Biochemist: The target is a resolvase/invertase-type recombinase catalytic domain-containing protein from Chitinophagaceae.

Its sequence is: MHRDQQLPDKKISMTDHIKRRAALLARCSSEANVCDQILKLKQAAAGNYHVDPDDIYGDQVGGGSAFSERAELSRLRANIENGSKQYDVVLATDPSRIARTPEGVQELVEWLEQKGVQLRFVQD

The starting minibinder is: NHALQYLLIELRQILKGVGRIPRSEAIADMRRVPRRNRDLISLAMMEALFAEQRDSPELAELRRAYEEGLRLAEEDAARQ

Predicted starting complex, target first:
């Protein structure tokens, strides 16, 4: 595993990624569409990140809802803040799942960055 | 009009991920950007967003991923 003068090789890097953890973040006003988002997020995480059932954060609320009205987003933030969950990435399908304004998206982005967590958008 | 600001956030997140997440994930994320933002896409925006970074193999790969995404966005539009 250890190399005396080189960065980790591709094989070691791929093994480290299998141990990485992701949170899946979904939001839609319709339950069926939240389930569809979660399925796409699971597919994006498969093979790259570990995801347990309690790492899935789906809110059935409209895009104009305040963060305080999003119980699952609040649960995600609390789990990160209190250290009970440590994530390498948060996956969402697209920025509109975070907030209906860019300011709201940037607020979460900056907060996650302070916690060392990367936000990725994975909808094709 | 929020669409441009969302686009800029997406692009900056991908660029910040370089060195933090696997390159294959950053490339895949960059490839998706033009498809979701096809009404706003231009090479000039890409050049402006990359202006703060040195030329590198990573930048070249991300630019190729962006160009592939543009082709996919054009295919999507043609289905209309």
């Amino acid at each position: 595993m250890h190399r005396d003068q080189q960065l980790p090789d591709k094989k070691i890097s791929m093994t480290d990624h299998i141990k990485r953890r992701a949170a899946l973040l979904a939001r839609c006003s319709s339950e069926a569409n939240v389930c569809d988002q979660i399925l796409k997020l699971k597919q994006a995480a498969a093979g790259n990140y570990h995801v347990d059932p309690d790492d899935i954060y789906g809110d059935q609320v409209g895009g104009g809802s305040a963060f305080s009205e999003r119980a699952e987003l609040s649960r995600l933030r609390a789990n990160i803040e209190n250290g009970s969950k440590q994530y390498d990435v948060v996956l969402a399908t697209d920025p509109s799942r975070i907030a209906r304004t860019p300011e709201g998206v940037q607020e979460l982005v900056e907060w996650l960055e302070q916690k060392g967590v990367q936000l990725r958008f994975v909808q094709d | 009009n929020h669409a441009l600001q969302y686009l800029l956030i997406e692009l900056r997140q991908i660029l910040k991920g370089v060195g933090r997440i696997p390159r294959s994930e950053a490339i895949a994320d960059m490839r998706r950007v033009p498809r979701r933002n096809r009404d706003l896409i231009s090479l000039a925006m890409m050049e402006a967003l990359f202006a703060e970074q040195r030329d590198s193999p990573e930048l070249a790969e991300l630019r190729r991923a962006y160009e592939e995404g543009l082709r996919l966005a054009e295919e999507d539009a043609a289905r209309q």

All structures here are predicted, and each effect reflects a computed assessment of the interface rather than a measurement.

With the starting design as the reference, E10A changes a helix 1 residue that lies against the target's P95 and F121. Does this variant show enhanced predicted affinity?

Structural biologist: No, greatly diminished. The binder can no longer be placed with confidence. Alanine is probably too short to cover those nonpolar side chains.

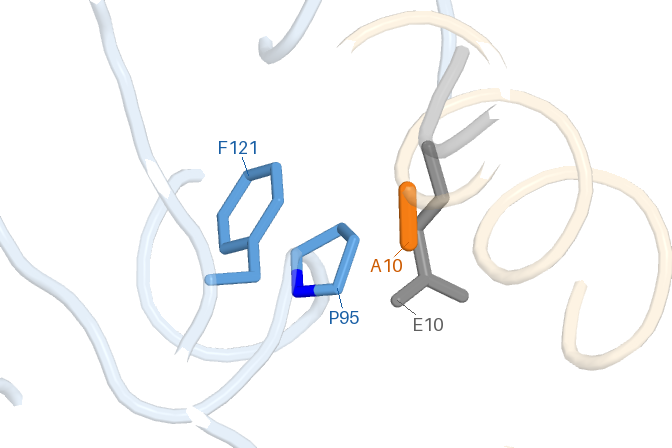
E10A beside target P95 and F121, with the old side chain gray, the new one orange and target residues blue. The close-ups each come from a single predicted structure, whose polar contacts are dashed; the text goes by what most predictions agree on, which may be fewer bonds.

Biochemist: E10P puts proline at that same contact with target P95 and F121. Is predicted binding better, worse or the same?

Structural biologist: Far worse, with no dependable pose. Proline lacks glutamate's reach, and having no backbone NH, it may also distort helix 1.

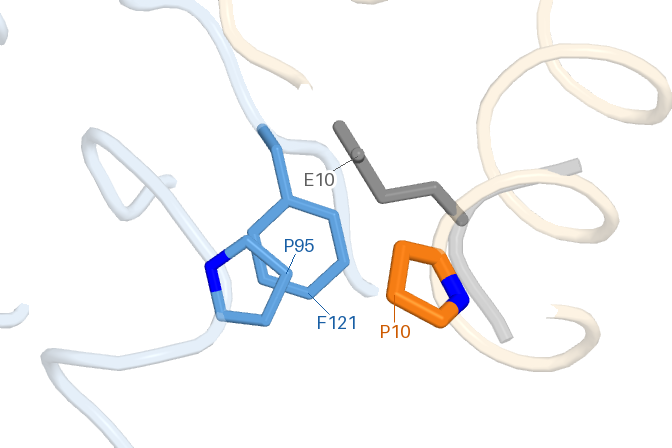
E10P overlaid on the reference pose, near target P95 and F121.

Biochemist: Binder G17 grazes target Q118, loop residue I21 meets target Q118 and R120, and R36 in helix 2 hydrogen-bonds to the target's Q123 backbone. What verdict would you give G17A+I21V+R36I?

Structural biologist: Unfavourable; predicted binding drops sharply, and the placement becomes uncertain. Crowding at 17, shorter reach at 21 or a lost hydrogen bond at 36 could each contribute.

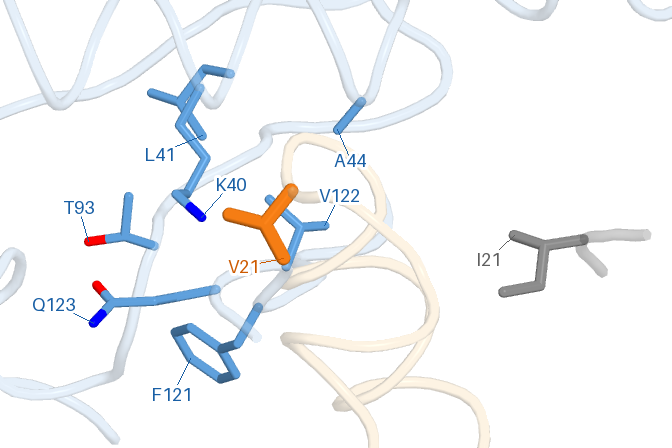
I21V overlaid on the reference pose, with target residues including F121, V122 and Q123.

Biochemist: Binder Q13 touches target V109 and hydrogen-bonds with Q118 and L119. Binder R20 hydrogen-bonds with the target's R20 and Q118, while binder E25 bonds to target Y49 and pairs with R120. Does Q13M+R20Y+E25Y enhance predicted affinity?

Structural biologist: No, it is much diminished, and no reliable complex emerges. Replacing these polar side chains probably dismantles a bonding network, though I cannot single out one edit.

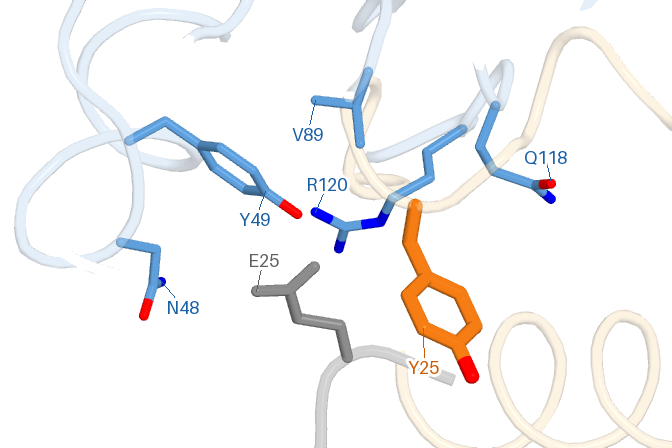
E25Y overlaid on the reference pose, near target N48, Y49 and R120.

Biochemist: Y6 in helix 1 nestles among target P95, T101, P102 and V105, hydrogen-bonding to the backbone of A99, R100 and T101. Binder E10 meets target P95 and F121, and binder R36 meets target Q123. Is Y6I+E10K+R36I better, worse or the same?

Structural biologist: Far worse in the prediction, leaving no trustworthy contacts to inspect. Losing the ring, reversing a charge and removing the arginine are all plausible causes.

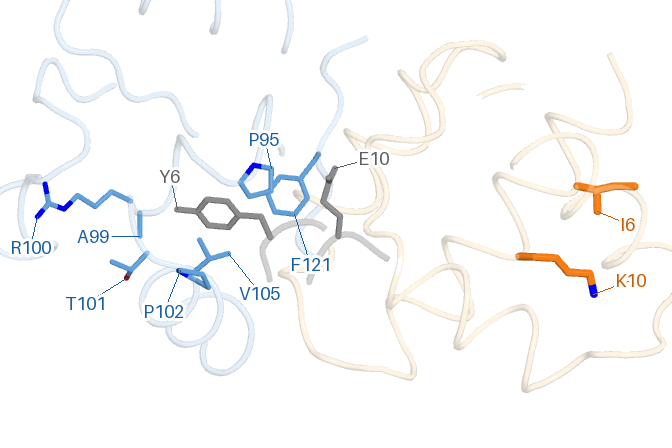
Y6I+E10K overlaid on the reference pose, near target P95, P102, V105 and F121.

Biochemist: H2, in the binder's opening loop, rests against target P102. What is your verdict on H2F?

Structural biologist: Unfavourable; modelled binding falls steeply, and the pose is unresolved. Phenylalanine ordinarily sits well against proline, so this contact does not explain the loss.

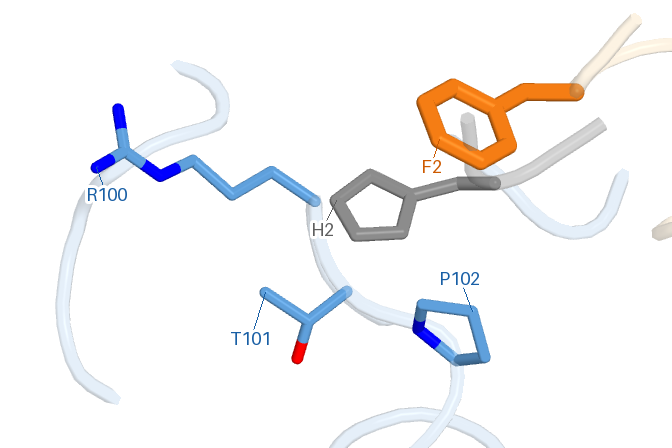
H2F overlaid on the reference pose, near target R100, T101 and P102.

Biochemist: K16 in helix 1 forms a salt bridge with target E113. Does K16E show enhanced predicted affinity over the reference?

Structural biologist: No, greatly diminished, without a convincing docking position. The reversal likely turns attraction to E113 into repulsion.

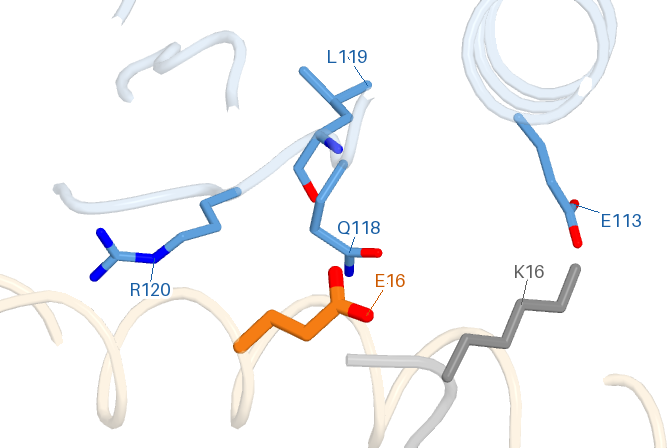
K16E overlaid on the reference pose, near target E113, Q118, L119 and R120.

Biochemist: P34V+Q53R+L59I changes residues in helices 2, 3 and 4, none in consistent contact with the target. Is predicted binding better, worse or the same?

Structural biologist: Better, and this becomes the reference. The new residues also make no lasting contact. Binder R32 shifts its hydrogen bond from the backbone of target V122 to that of Q123 and moves away from the like-charged R120, while binder I21 loses target Q118. Removing proline may steady helix 2, but the three edits' effects cannot be separated.

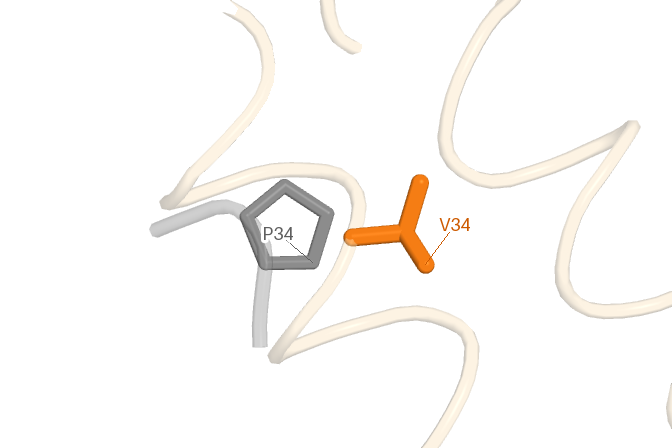
P34V, with no target residue near enough to draw.

Biochemist: L43 in helix 3 has no regular partner on the target. What verdict would you give L43E?

Structural biologist: Favourable; predicted binding goes up, and L43E joins the reference. Glutamate finds no regular partner either, so the contacts leave the gain unexplained.

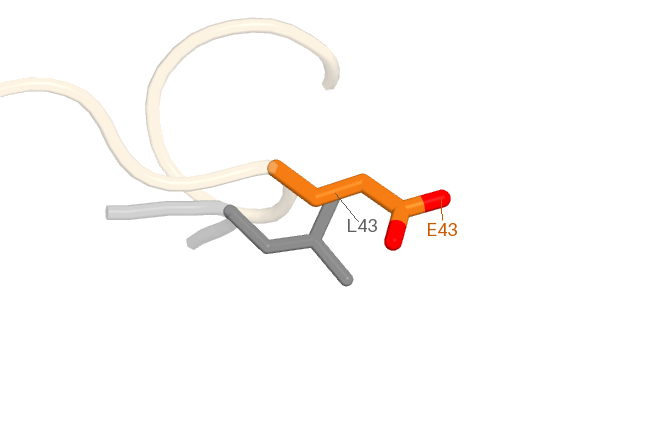
L43E, with no target residue in drawing range.

Biochemist: Y6F removes the hydroxyl from binder Y6, which lies against target P95, T101, P102 and V105 and bonds to the nearby loop backbone. Is predicted affinity enhanced?

Structural biologist: No, comparable, so the reference keeps tyrosine. Phenylalanine loses the hydrogen bonds but touches the same patch, suggesting that the ring does most of the work.

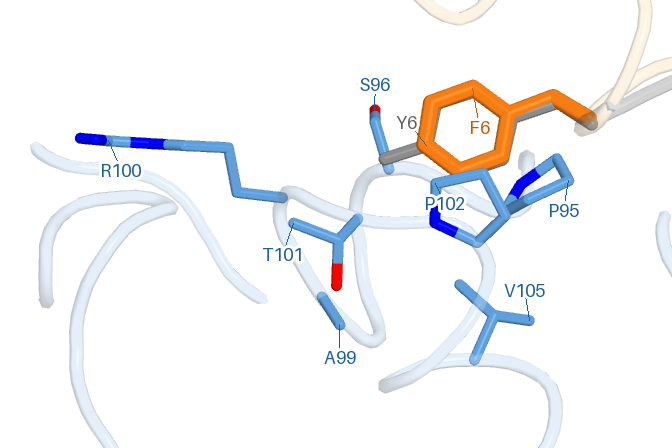
Y6F among target P95, A99, R100, T101, P102 and V105.

Biochemist: Binder I21 now touches target Q118. In helix 2, E25 bonds to target Y49, and both E25 and D29 form salt bridges with target R120. Is I21L+E25T+D29E better, worse or the same?

Structural biologist: Worse, as modelled. L21 reaches target D88, V89, Q118 and R120, binder P22 gains target Y49, and E29 keeps its bridge. T25 touches target N48 and hydrogen-bonds to R120, but loses Y49 and the salt bridge. That loss may outweigh the added contacts, although no edit is isolated here.

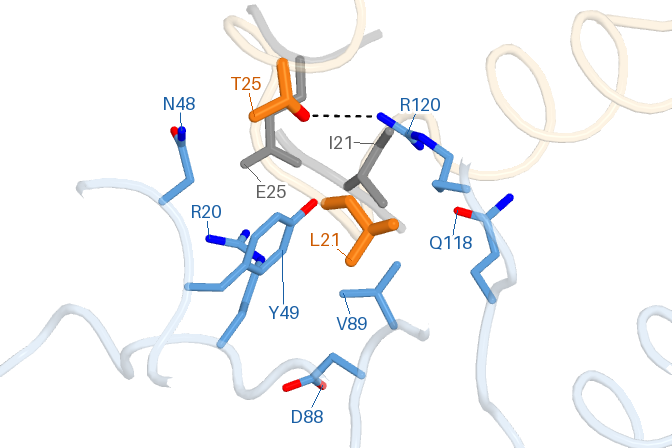
I21L+E25T near target N48, Y49, V89, Q118 and R120.

Biochemist: Binder E10 covers target P95 and F121, binder Q13 engages target V109, Q118 and L119, and binder D29 pairs with target R120. Your verdict on E10D+Q13L+D29I?

Structural biologist: Unfavourable; expected binding drops a long way, and no arrangement is credible. Shortening one side chain while removing an amide and a charge may weaken both helices' hold.

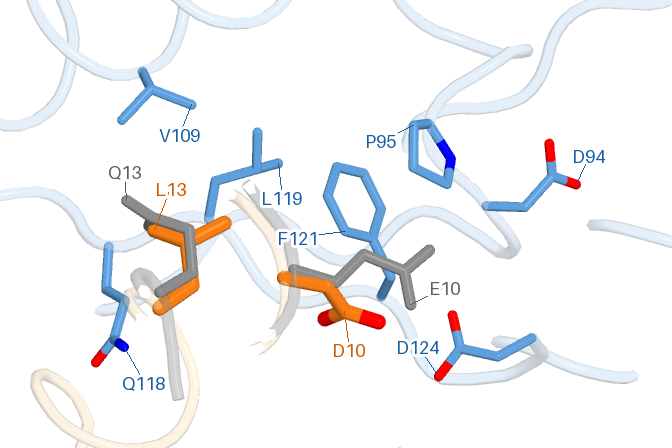
E10D+Q13L near target P95, V109, L119 and F121.

Biochemist: E25Y alone replaces the binder glutamate that hydrogen-bonds to target Y49 and pairs with R120. Does it enhance predicted affinity?

Structural biologist: No, affinity is predicted to fall greatly. Tyrosine lies against target N48, Y49 and R120 without either polar bond. Binder I21 gains target R120, while binder E10 loses target P95. Surface contact apparently cannot replace the carboxylate's interactions.

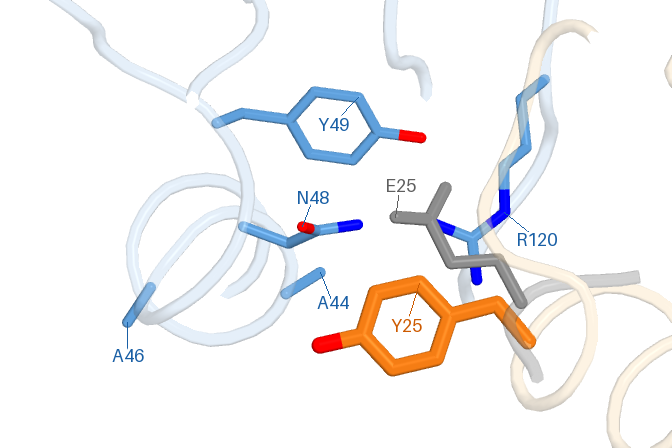
E25Y beside target N48, Y49 and R120.

Biochemist: E25W puts tryptophan at that site beside target Y49 and R120. Is predicted binding better, worse or the same?

Structural biologist: Far worse. Tryptophan likewise touches target N48, Y49 and R120 without the polar bonds, and binder E10 again leaves target P95. Both the lost charge and the added bulk may matter.

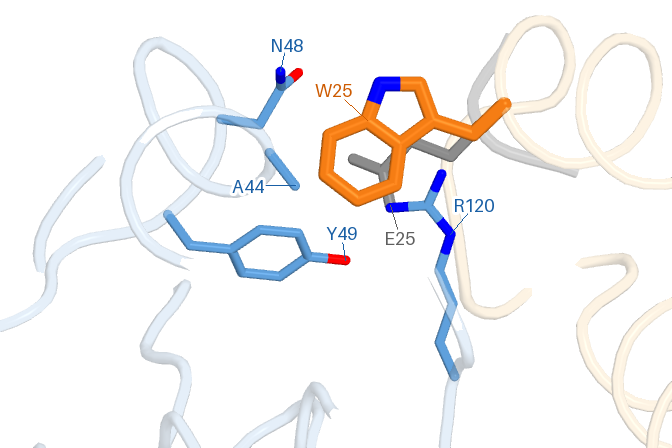
E25W beside target A44, N48, Y49 and R120.

Biochemist: Binder Q5 touches target P102, binder E25 holds target Y49 and R120, and binder R36 now rests against target Q123 and D124. What verdict does Q5K+E25F+R36M get?

Structural biologist: Unfavourable; computed binding falls sharply, and the pose is unreliable. That fits the other aromatic replacements at 25, though the accompanying edits may contribute.

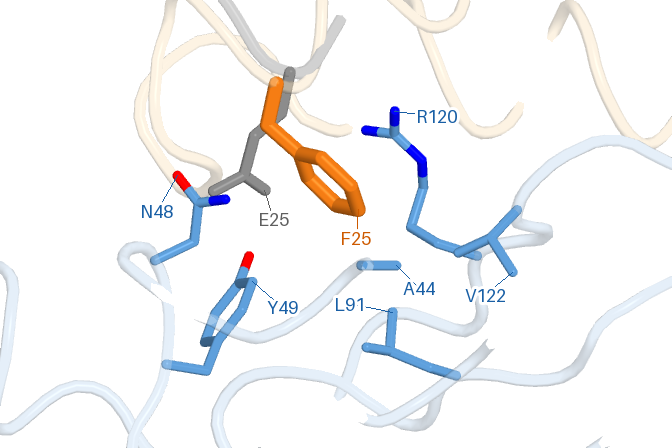
E25F near target N48, Y49, R120 and V122.

Biochemist: L62 in helix 4 makes no persistent target contact. Does L62A show enhanced predicted affinity?

Structural biologist: Yes, enhanced, and the reference takes it on. Alanine also stays off the interface, while binder I21 gains contact with target R120. The helices may settle differently, but the contacts establish no cause.

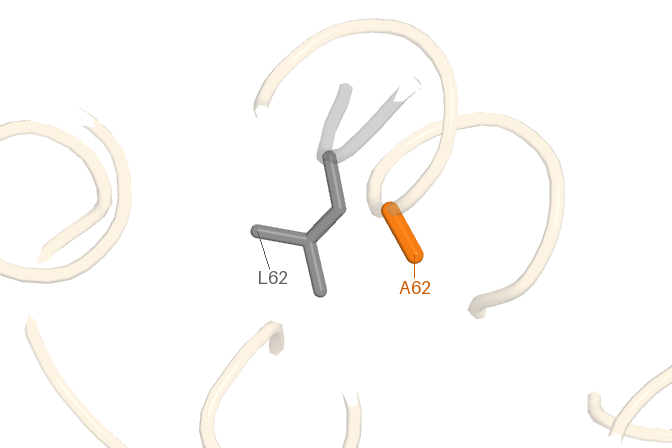
L62A with the old binder overlaid on the new pose and no target residue close enough to show.

Biochemist: In this reference, binder Y6 still meets target P95, T101, P102 and V105 and bonds to the loop backbone. Is Y6F better, worse or the same here?

Structural biologist: About the same in predicted binding, so tyrosine stays. The ring contacts again survive without the hydrogen bonds, which suggests the hydroxyl is dispensable.

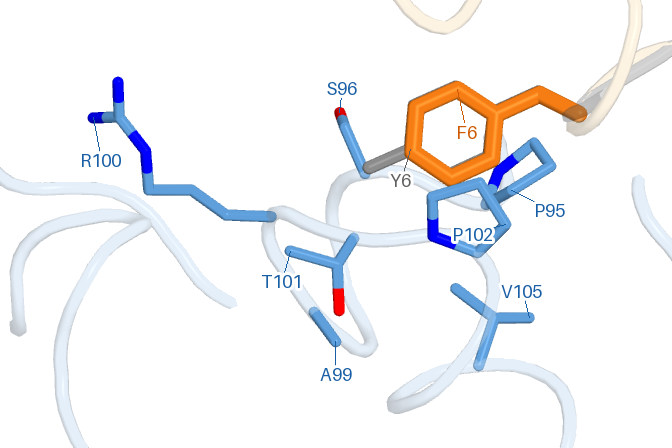
Y6F beside target P95, A99, R100, T101, P102 and V105.

Biochemist: Which design comes out best overall?

Structural biologist: The one carrying P34V+L43E+Q53R+L59I+L62A, which is predicted to bind far better than the start and has a confidently modelled interface.

Its sequence is: NHALQYLLIELRQILKGVGRIPRSEAIADMRRVVRRNRDLISEAMMEALFAERRDSPEIAEARRAYEEGLRLAEEDAARQ

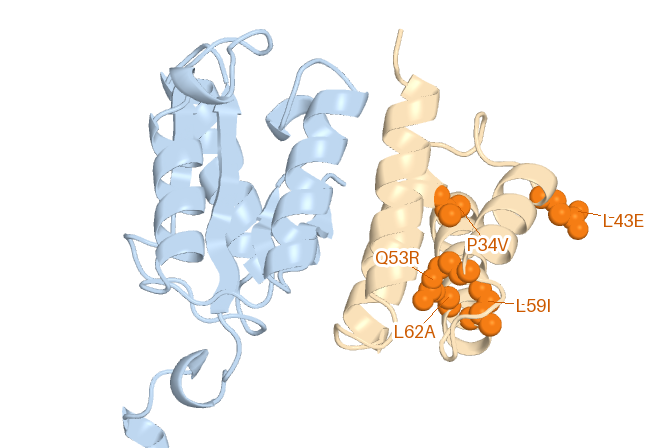
The whole final complex, with the target pale blue, the binder pale orange and side chains that differ from the start as orange spheres.

Biochemist: What does this target want from a binder?

Structural biologist: Along helix 1, the predictions favour tyrosine or phenylalanine at 6 against target P95, P102 and V105, glutamate's reach at 10 toward target P95 and F121, and a positive charge at 16 facing target E113. On helix 2, they favour glutamate at 25, which in the final model bonds to target Y49 and pairs with the target's R20 and R120.

Binder Q13, I21, D29 and R36 supply further polar and nonpolar contacts, though their edits come only in combinations, so their individual importance is uncertain.

The predicted gains all come from positions outside the interface. The predictions therefore favour preserving the binding face while varying its supporting helices, and avoiding phenylalanine at 2, alanine or proline at 10, glutamate at 16 and aromatic rings at 25.